Q: How does a minibinder grip a site where leucines lie among charged groups, polar amides and loop backbone? The target is a bacterial DUF1993 domain-containing protein.

Target: MSIYEMTVPCFAQMLRALQGFLKKGEAHARELGCDSKNLLQSRLAPDMHNLASQVQFTCTQAQEAVLRLGQQPLSALDAPDDMEQANALIERTLQLLSSADRARIEEGAQRQLSIELPNGMAFDMTGSEYARNWVTPQFYFHLVTAYSILRNNGVQLGKADYVPHMFAYLRQPAA

Starting binder: SEFSEDELQRIVFGEVPDIVRRNPDLRRAYEAARASGNEFILMRALARSGSPTAARHARALLRFHILVQNGEIENRPR

Co-folded model of the target and the binder:
């Protein structure tokens, strides 16, 4: 599988699912009469990042996959302050993914790149190793954590919300 | 700011409100929430009841849940 196919269309599909989770989260907050900003500030545990940051980090991984594999400058994303900003962030990320150049991404597979953390740690890898071993697990970690925060707050999410695209593979009944 | 910590304590760990005891649908939701460990059954029923007092109670339950999950308050009575 090409590193383009394991990143760009896969992340785009899952970011659309994330939009669906957040829409249900807003509906849940409205039903309970609560400001949906409370959900964005909610955490799965005291030492884990809140929902706003999980959305930011999910979008960051998808954006950085395009930028790093395409040899483009990184751009920082801010955590959203409300659900409108959260959706706008996801839409901007989807636009970047939709405009990504397949050939440019594929050429990134053999290049060396580094992931530098704020604490000073740095990790050196090929673009192929980055795609398989870093950005893909990081993207899904934050995505699943966002799903889980919403579930933990009573939003009625199920597997169909996580993989709504699976219905494209539904076996047709025999006549 | 809508709720003090003392008020959240009374709501979460205090006596079941009269509206829950007197309303069969809310009483069933309360028992179902206890039996399953899923407090959102009661929260949704309270919010749907049409009572401003019940709706406020639902908001307090959700607020308490969030504060506990964030590590800002303890999930135990005083």
């Amino acid at each position: 599988m090409s590193i383009y196919e394991m990143t760009v269309p896969c992340f785009a599909q899952m970011l659309r699912a994330l939009q669906g989770f957040l829409k249900k989260g807003e509906a849940h907050a409205r039903e309970l009469g609560c400001d949906s900003k409370n959900l964005l500030q909610s955490r799965l545990a005291p030492d884990m990042h809140n929902l706003a940051s999980q959305v930011q980090f999910t979008c960051t991984q998808a954006q950085e996959a395009v930028l790093r594999l395409g040899q483009q400058p990184l751009s920082a994303l801010d955590a959203p302050d409300d659900m409108e900003q959260a959706n706008a962030l996801i839409e901007r990320t989807l636009q970047l993914l939709s405009s990504a150049d397949r050939a440019r991404i594929e050429e990134g597979a053999q290049r060396q790149l580094s992931i530098e953390l704020p604490n000073g740690m740095a990790f050196d890898m090929t673009g192929s190793e980055y795609a398989r071993n870093w950005v893909t697990p990081q993207f899904y970690f934050h995505l699943v954590t966002a799903y889980s925060i919403l579930r933990n707050n009573g939003v009625q999410l199920g597997k169909a919300d996580y993989v709504p695209h699976m219905f494209a593979y539904l076996r047709q009944p025999a006549a | 700011s809508e709720f003090s910590e003392d008020e959240l304590q009374r709501i979460v760990f205090g006596e079941v409100p009269d509206i829950v005891r007197r309303n069969p649908d809310l009483r069933r939701a309360y028992e179902a929430a206890r039996a399953s460990g899923n407090e959102f059954i009661l929260m949704r029923a309270l919010a749907r009841s049409g009572s401003p007092t019940a709706a406020r109670h639902a908001r307090a339950l959700l607020r308490f849940h969030i504060l506990v999950q964030n590590g800002e308050i303890e999930n135990r009575p005083r």

A: It has to pay for displacing water, by burying nonpolar surface and supplying polar partners. Every structure and outcome here is predicted, and none is measured. Each design is compared with the template, the best binder so far.

Q: Binder Leu62, in helix 4, rests against target Leu32 and Cys34. What does p.Leu62Phe do?

A: The modelled interaction gets much stronger, and this becomes the template. Phe62 keeps both contacts and adds target Leu39 and Asn153, probably filling the space better. Binder Arg63 gains hydrogen bonds, while binder Gln69 loses one.

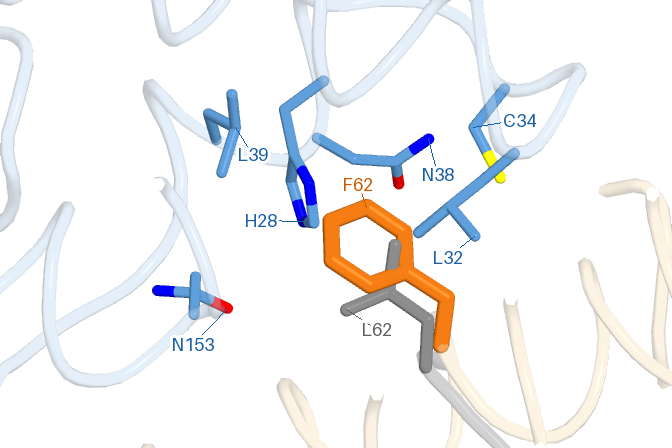
The p.Leu62Phe substitution, old side chain gray and new orange, with target residues including Leu32, Cys34 and Leu39 in blue. Dashes in these pictures mark polar contacts in a single prediction; only those that persist from model to model count as bonds in the text.

Q: In helix 3, binder Arg44 lies against target Glu31. What about p.Arg44Lys?

A: The prediction is about level, so the template stays. Lysine adds a salt bridge to that glutamate, apparently without net benefit.

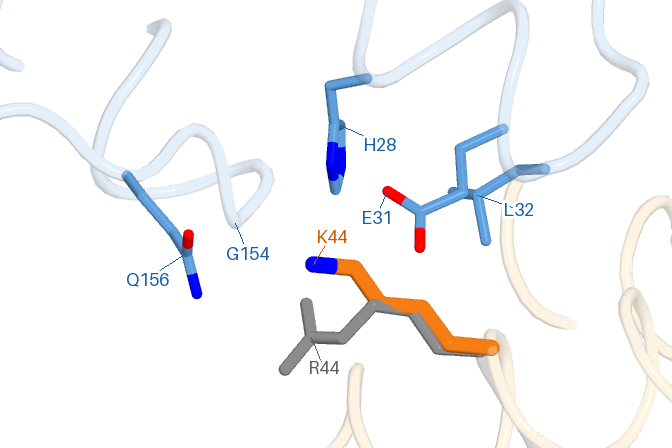
The p.Arg44Lys substitution near target Glu31 and Gly154.

Q: Binder Met43 contacts target Leu32. How does p.Met43Lys fare?

A: It is expected to be a far weaker binder. Lysine hardly reaches the leucine, plausibly because its charged tip prefers water to a nonpolar neighbor.

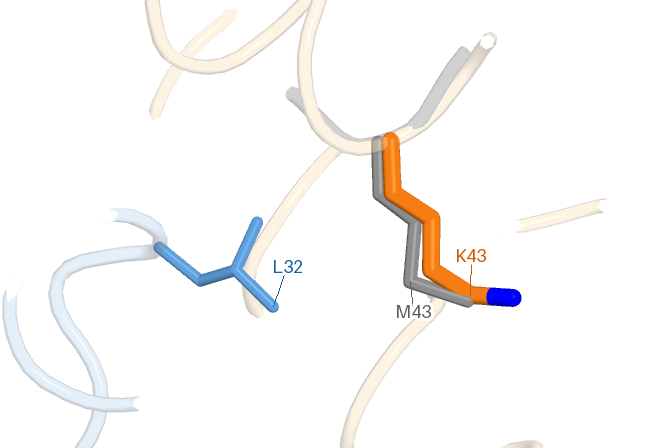
The p.Met43Lys substitution beside target Leu32.

Q: And p.Met43Val/p.Arg44Lys/p.Arg59Leu? The first two positions meet target Leu32 and Glu31, and binder Arg59 covers target Gly33 and Cys34.

A: That design comes out far behind in the prediction. Valine still touches target Leu32 and lysine forms its salt bridge, but binder Leu59 misses target Gly33. Since the lysine alone is neutral, suspicion falls on the shorter side chains at 43 and 59, though neither is isolated.

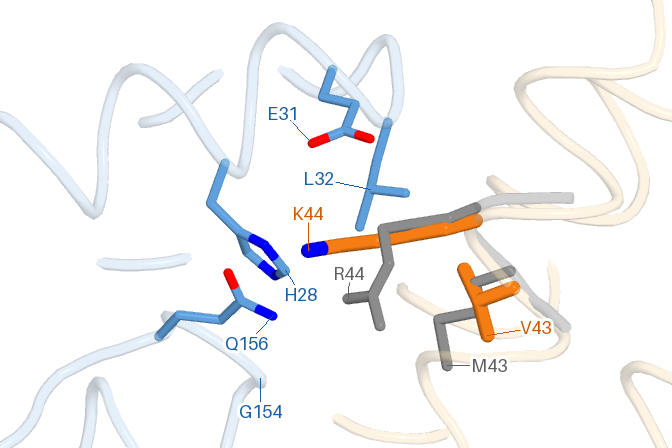
The p.Met43Val/p.Arg44Lys substitutions near target Glu31 and Leu32.

Q: Binder Arg10, in helix 1, has no steady target contact. What follows from p.Arg10Glu?

A: It is predicted to destabilize the complex. Glutamate makes no steady contact either, yet binder Phe62 loses target Leu39, and binder Arg63 its hydrogen bonds. The charge reversal may act indirectly.

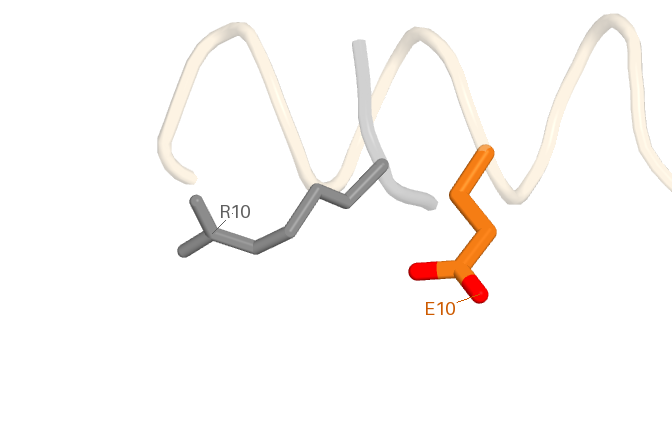
The p.Arg10Glu substitution, with no target residue nearby.

Q: Take p.Phe40Met/p.Arg48Gln/p.Asn70His. Binder Phe40 touches target Asn153 and Gly154, binder Arg48 pairs with target Glu31, and binder Asn70 hydrogen-bonds to the target backbone at Gln41 and Arg43.

A: The result is far inferior by the score, with no reliable placement of the binder. Giving up a ring, a charge and an amide together may remove too many anchors, but the blame cannot be apportioned.

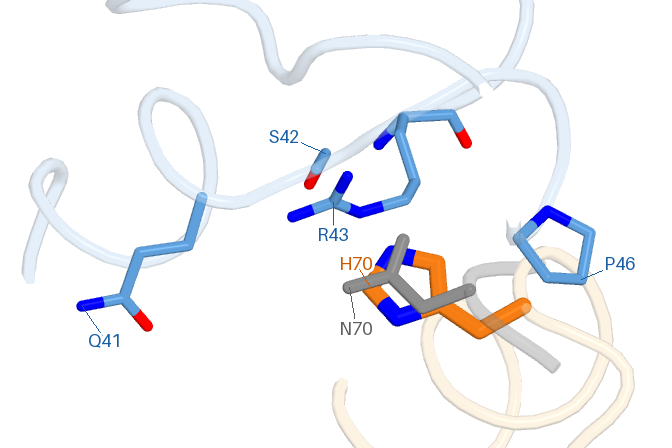
The p.Asn70His substitution near target Gln41, Ser42 and Arg43.

Q: What of p.Gln9His/p.Arg44Lys/p.Arg63Ile? Binder Gln9 has no lasting target contact, binder Arg44 meets target Glu31, and binder Arg63 hydrogen-bonds to target Asn38 and Gln41.

A: It comes out ahead in the prediction, and all three substitutions enter the template. His9 stays off the interface, Lys44 forms its salt bridge, and Ile63 only grazes target Asn38. The lost hydrogen bonds seem dispensable, but the contacts don't explain the gain or single out one substitution.

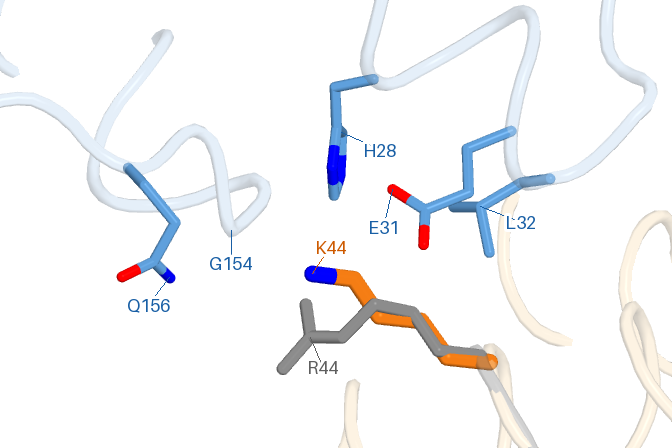
The p.Arg44Lys substitution with target His28, Glu31 and Leu32.

Q: Binder Lys44 now pairs with target Glu31, binder Ile66 sits against target Asn38 and Ser42, and binder Gln69 skims target residues 43 to 46 and Asn152. How does p.Lys44Asp/p.Ile66Leu/p.Gln69Asn do?

A: The modelled interaction gets much weaker, and the binder's position becomes uncertain. Aspartate may repel target Glu31, although the reshaped side chain at 66 or the shorter amide at 69 could also contribute.

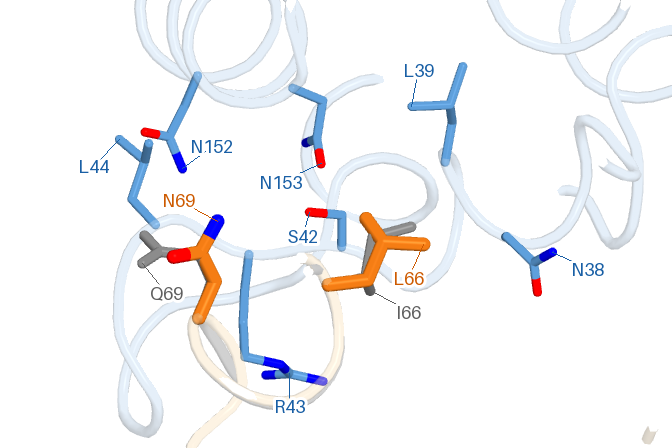
The p.Ile66Leu/p.Gln69Asn substitutions near target Asn38, Ser42 and Asn152.

Q: What happens with p.Phe40Ile, where the binder's ring lies on target Asn153 and Gly154?

A: A weaker binder is expected. Isoleucine keeps both partners, but binder Phe62 loses a contact it has in the template, with target His28. A flat ring may fit this surface better than a branched chain.

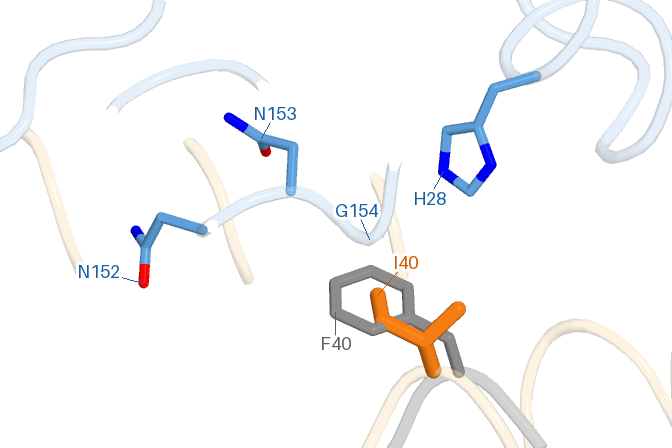
The p.Phe40Ile substitution beside target Asn153 and Gly154.

Q: And p.Gly14Arg/p.Arg34Ala/p.His57Phe, in binder helices 1, 2 and 4, where none of the old residues steadily touches the target?

A: The predicted binding is essentially unchanged, and the template stands. The replacements find no steady target partners either.

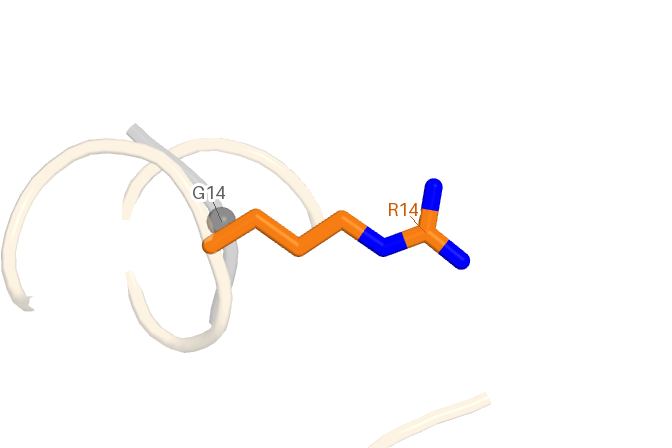
The p.Gly14Arg substitution, with no target residue in range.

Q: Binder Phe62 nestles among target His28, Leu32, Cys34 and Leu39. What does p.Phe62Ala give?

A: A design inferior by the score. Alanine just brushes target Leu32 and Cys34, and new hydrogen bonds from binder His65 and Gln69 don't compensate. With leucine also trailing phenylalanine, a large nonpolar surface appears to matter here.

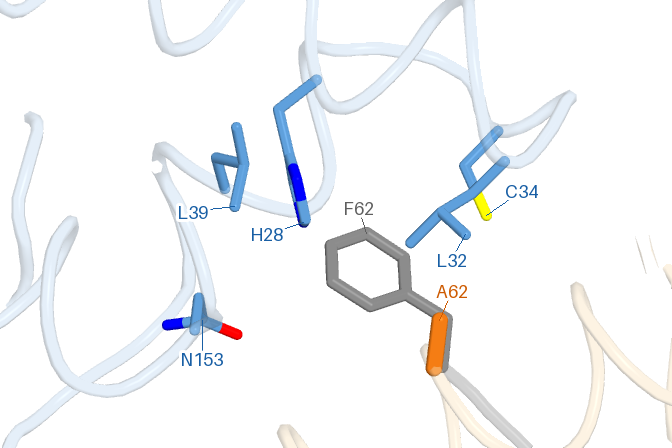
The p.Phe62Ala substitution amid target His28, Leu32, Cys34 and Leu39.

Q: How about p.Ser4Thr/p.Tyr30Ala/p.Arg76Lys? These binder residues, two in loops and one in helix 2, lack regular target contacts.

A: It roughly ties in the prediction and isn't kept. The new side chains also stay out of the interface, which probably explains the tolerance.

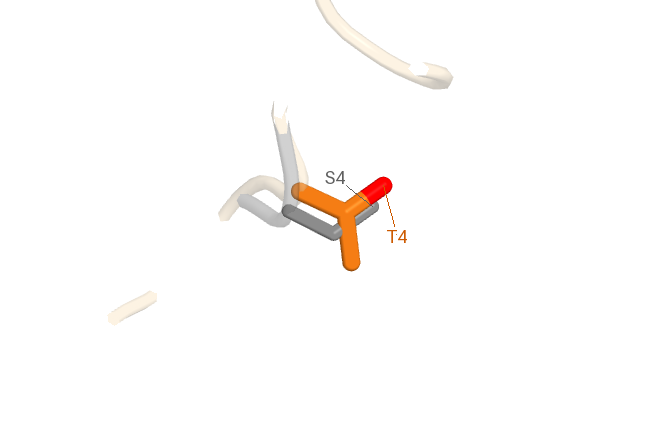
The p.Ser4Thr substitution, with no target residue close by.

Q: Binder Arg22, in helix 1, has no consistent target partner. Does p.Arg22Ala matter?

A: The modelled interaction stays about the same, as does the template. Alanine is likewise unengaged, suggesting that this charge contributes little.

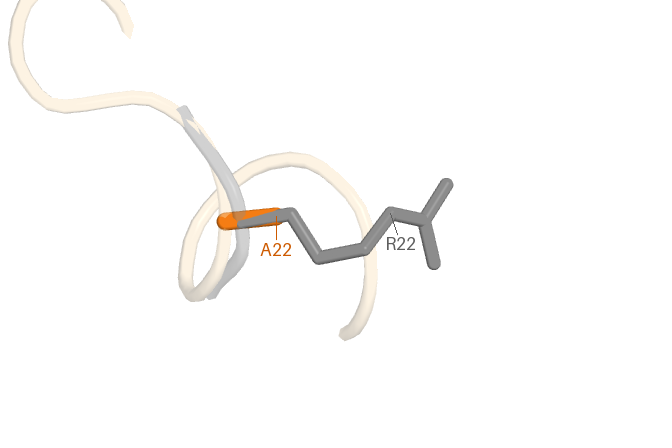
The p.Arg22Ala substitution, without neighboring target residues.

Q: What does p.Met43Glu do, where the binder's methionine meets target Leu32?

A: The substitution is predicted to destabilize the complex. Glutamate still touches the leucine, but binder Ala47 no longer does, and binder Lys44 loses its packing against target Glu31. Both charges fare poorly at 43, which suggests a preference for a nonpolar chain.

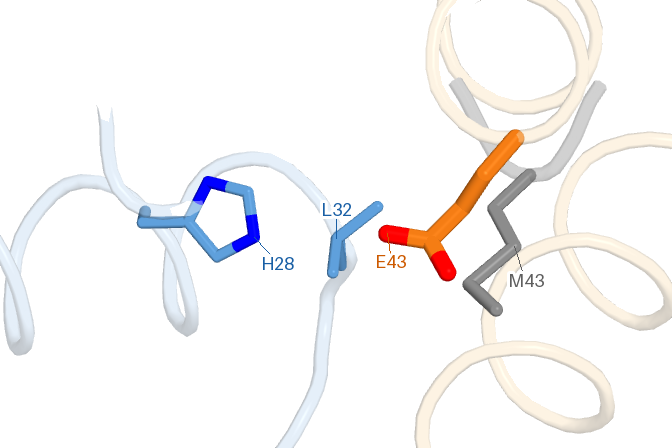
The p.Met43Glu substitution near target His28 and Leu32.

Q: And p.Arg22Ala/p.Asn23Asp/p.His57Phe, at binder positions without steady target contacts?

A: It is comparable by the score and isn't adopted. Neither the alanine, the loop aspartate nor the new ring engages the target consistently, which fits the lack of effect.

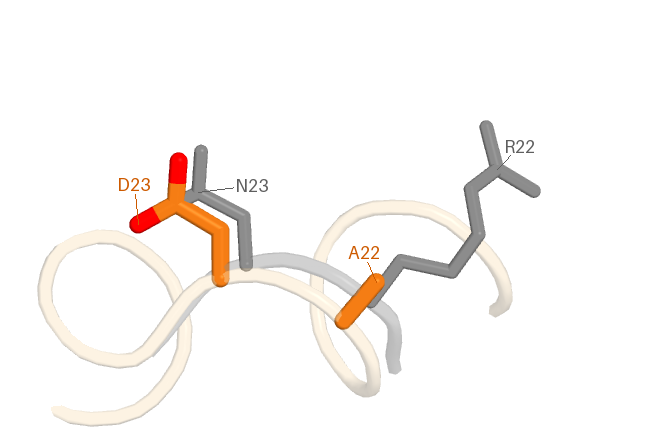
The p.Arg22Ala/p.Asn23Asp substitutions, with no target residue near enough to show.

Q: Which design is best overall?

A: The one carrying p.Gln9His/p.Arg44Lys/p.Leu62Phe/p.Arg63Ile. It is expected to be a far stronger binder than the start, and its interface is confidently predicted.

Its sequence: SEFSEDELHRIVFGEVPDIVRRNPDLRRAYEAARASGNEFILMKALARSGSPTAARHARALFIFHILVQNGEIENRPR

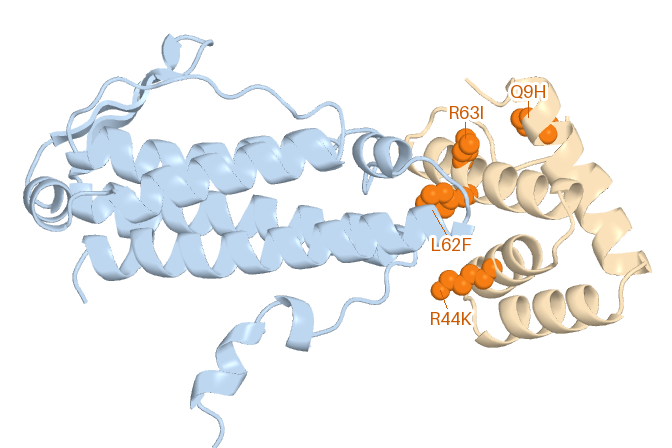
The final complex, target pale blue and binder pale orange, with the substituted side chains as orange spheres.

Q: What does this target want from a binder?

A: The predictions favor nonpolar cover around target Leu32, supplied by binder helices 3 and 4. That means phenylalanine at 62 and methionine at 43, plus phenylalanine at 40 over target Asn153 and Gly154.

Around these, binder Lys44 and Arg48 pair with target Glu31, binder His65 and Asn70 hydrogen-bond to target backbone, and binder Ala47, Arg59 and Ile66 add packing. Their individual worth is less certain, and arginine serves about as well as lysine at 44.

The predictions disfavor smaller side chains at binder positions 40 and 62, either charge at 43, glutamate at 10 and possibly an acid at 44. Most other substitutions away from the interface make little predicted difference.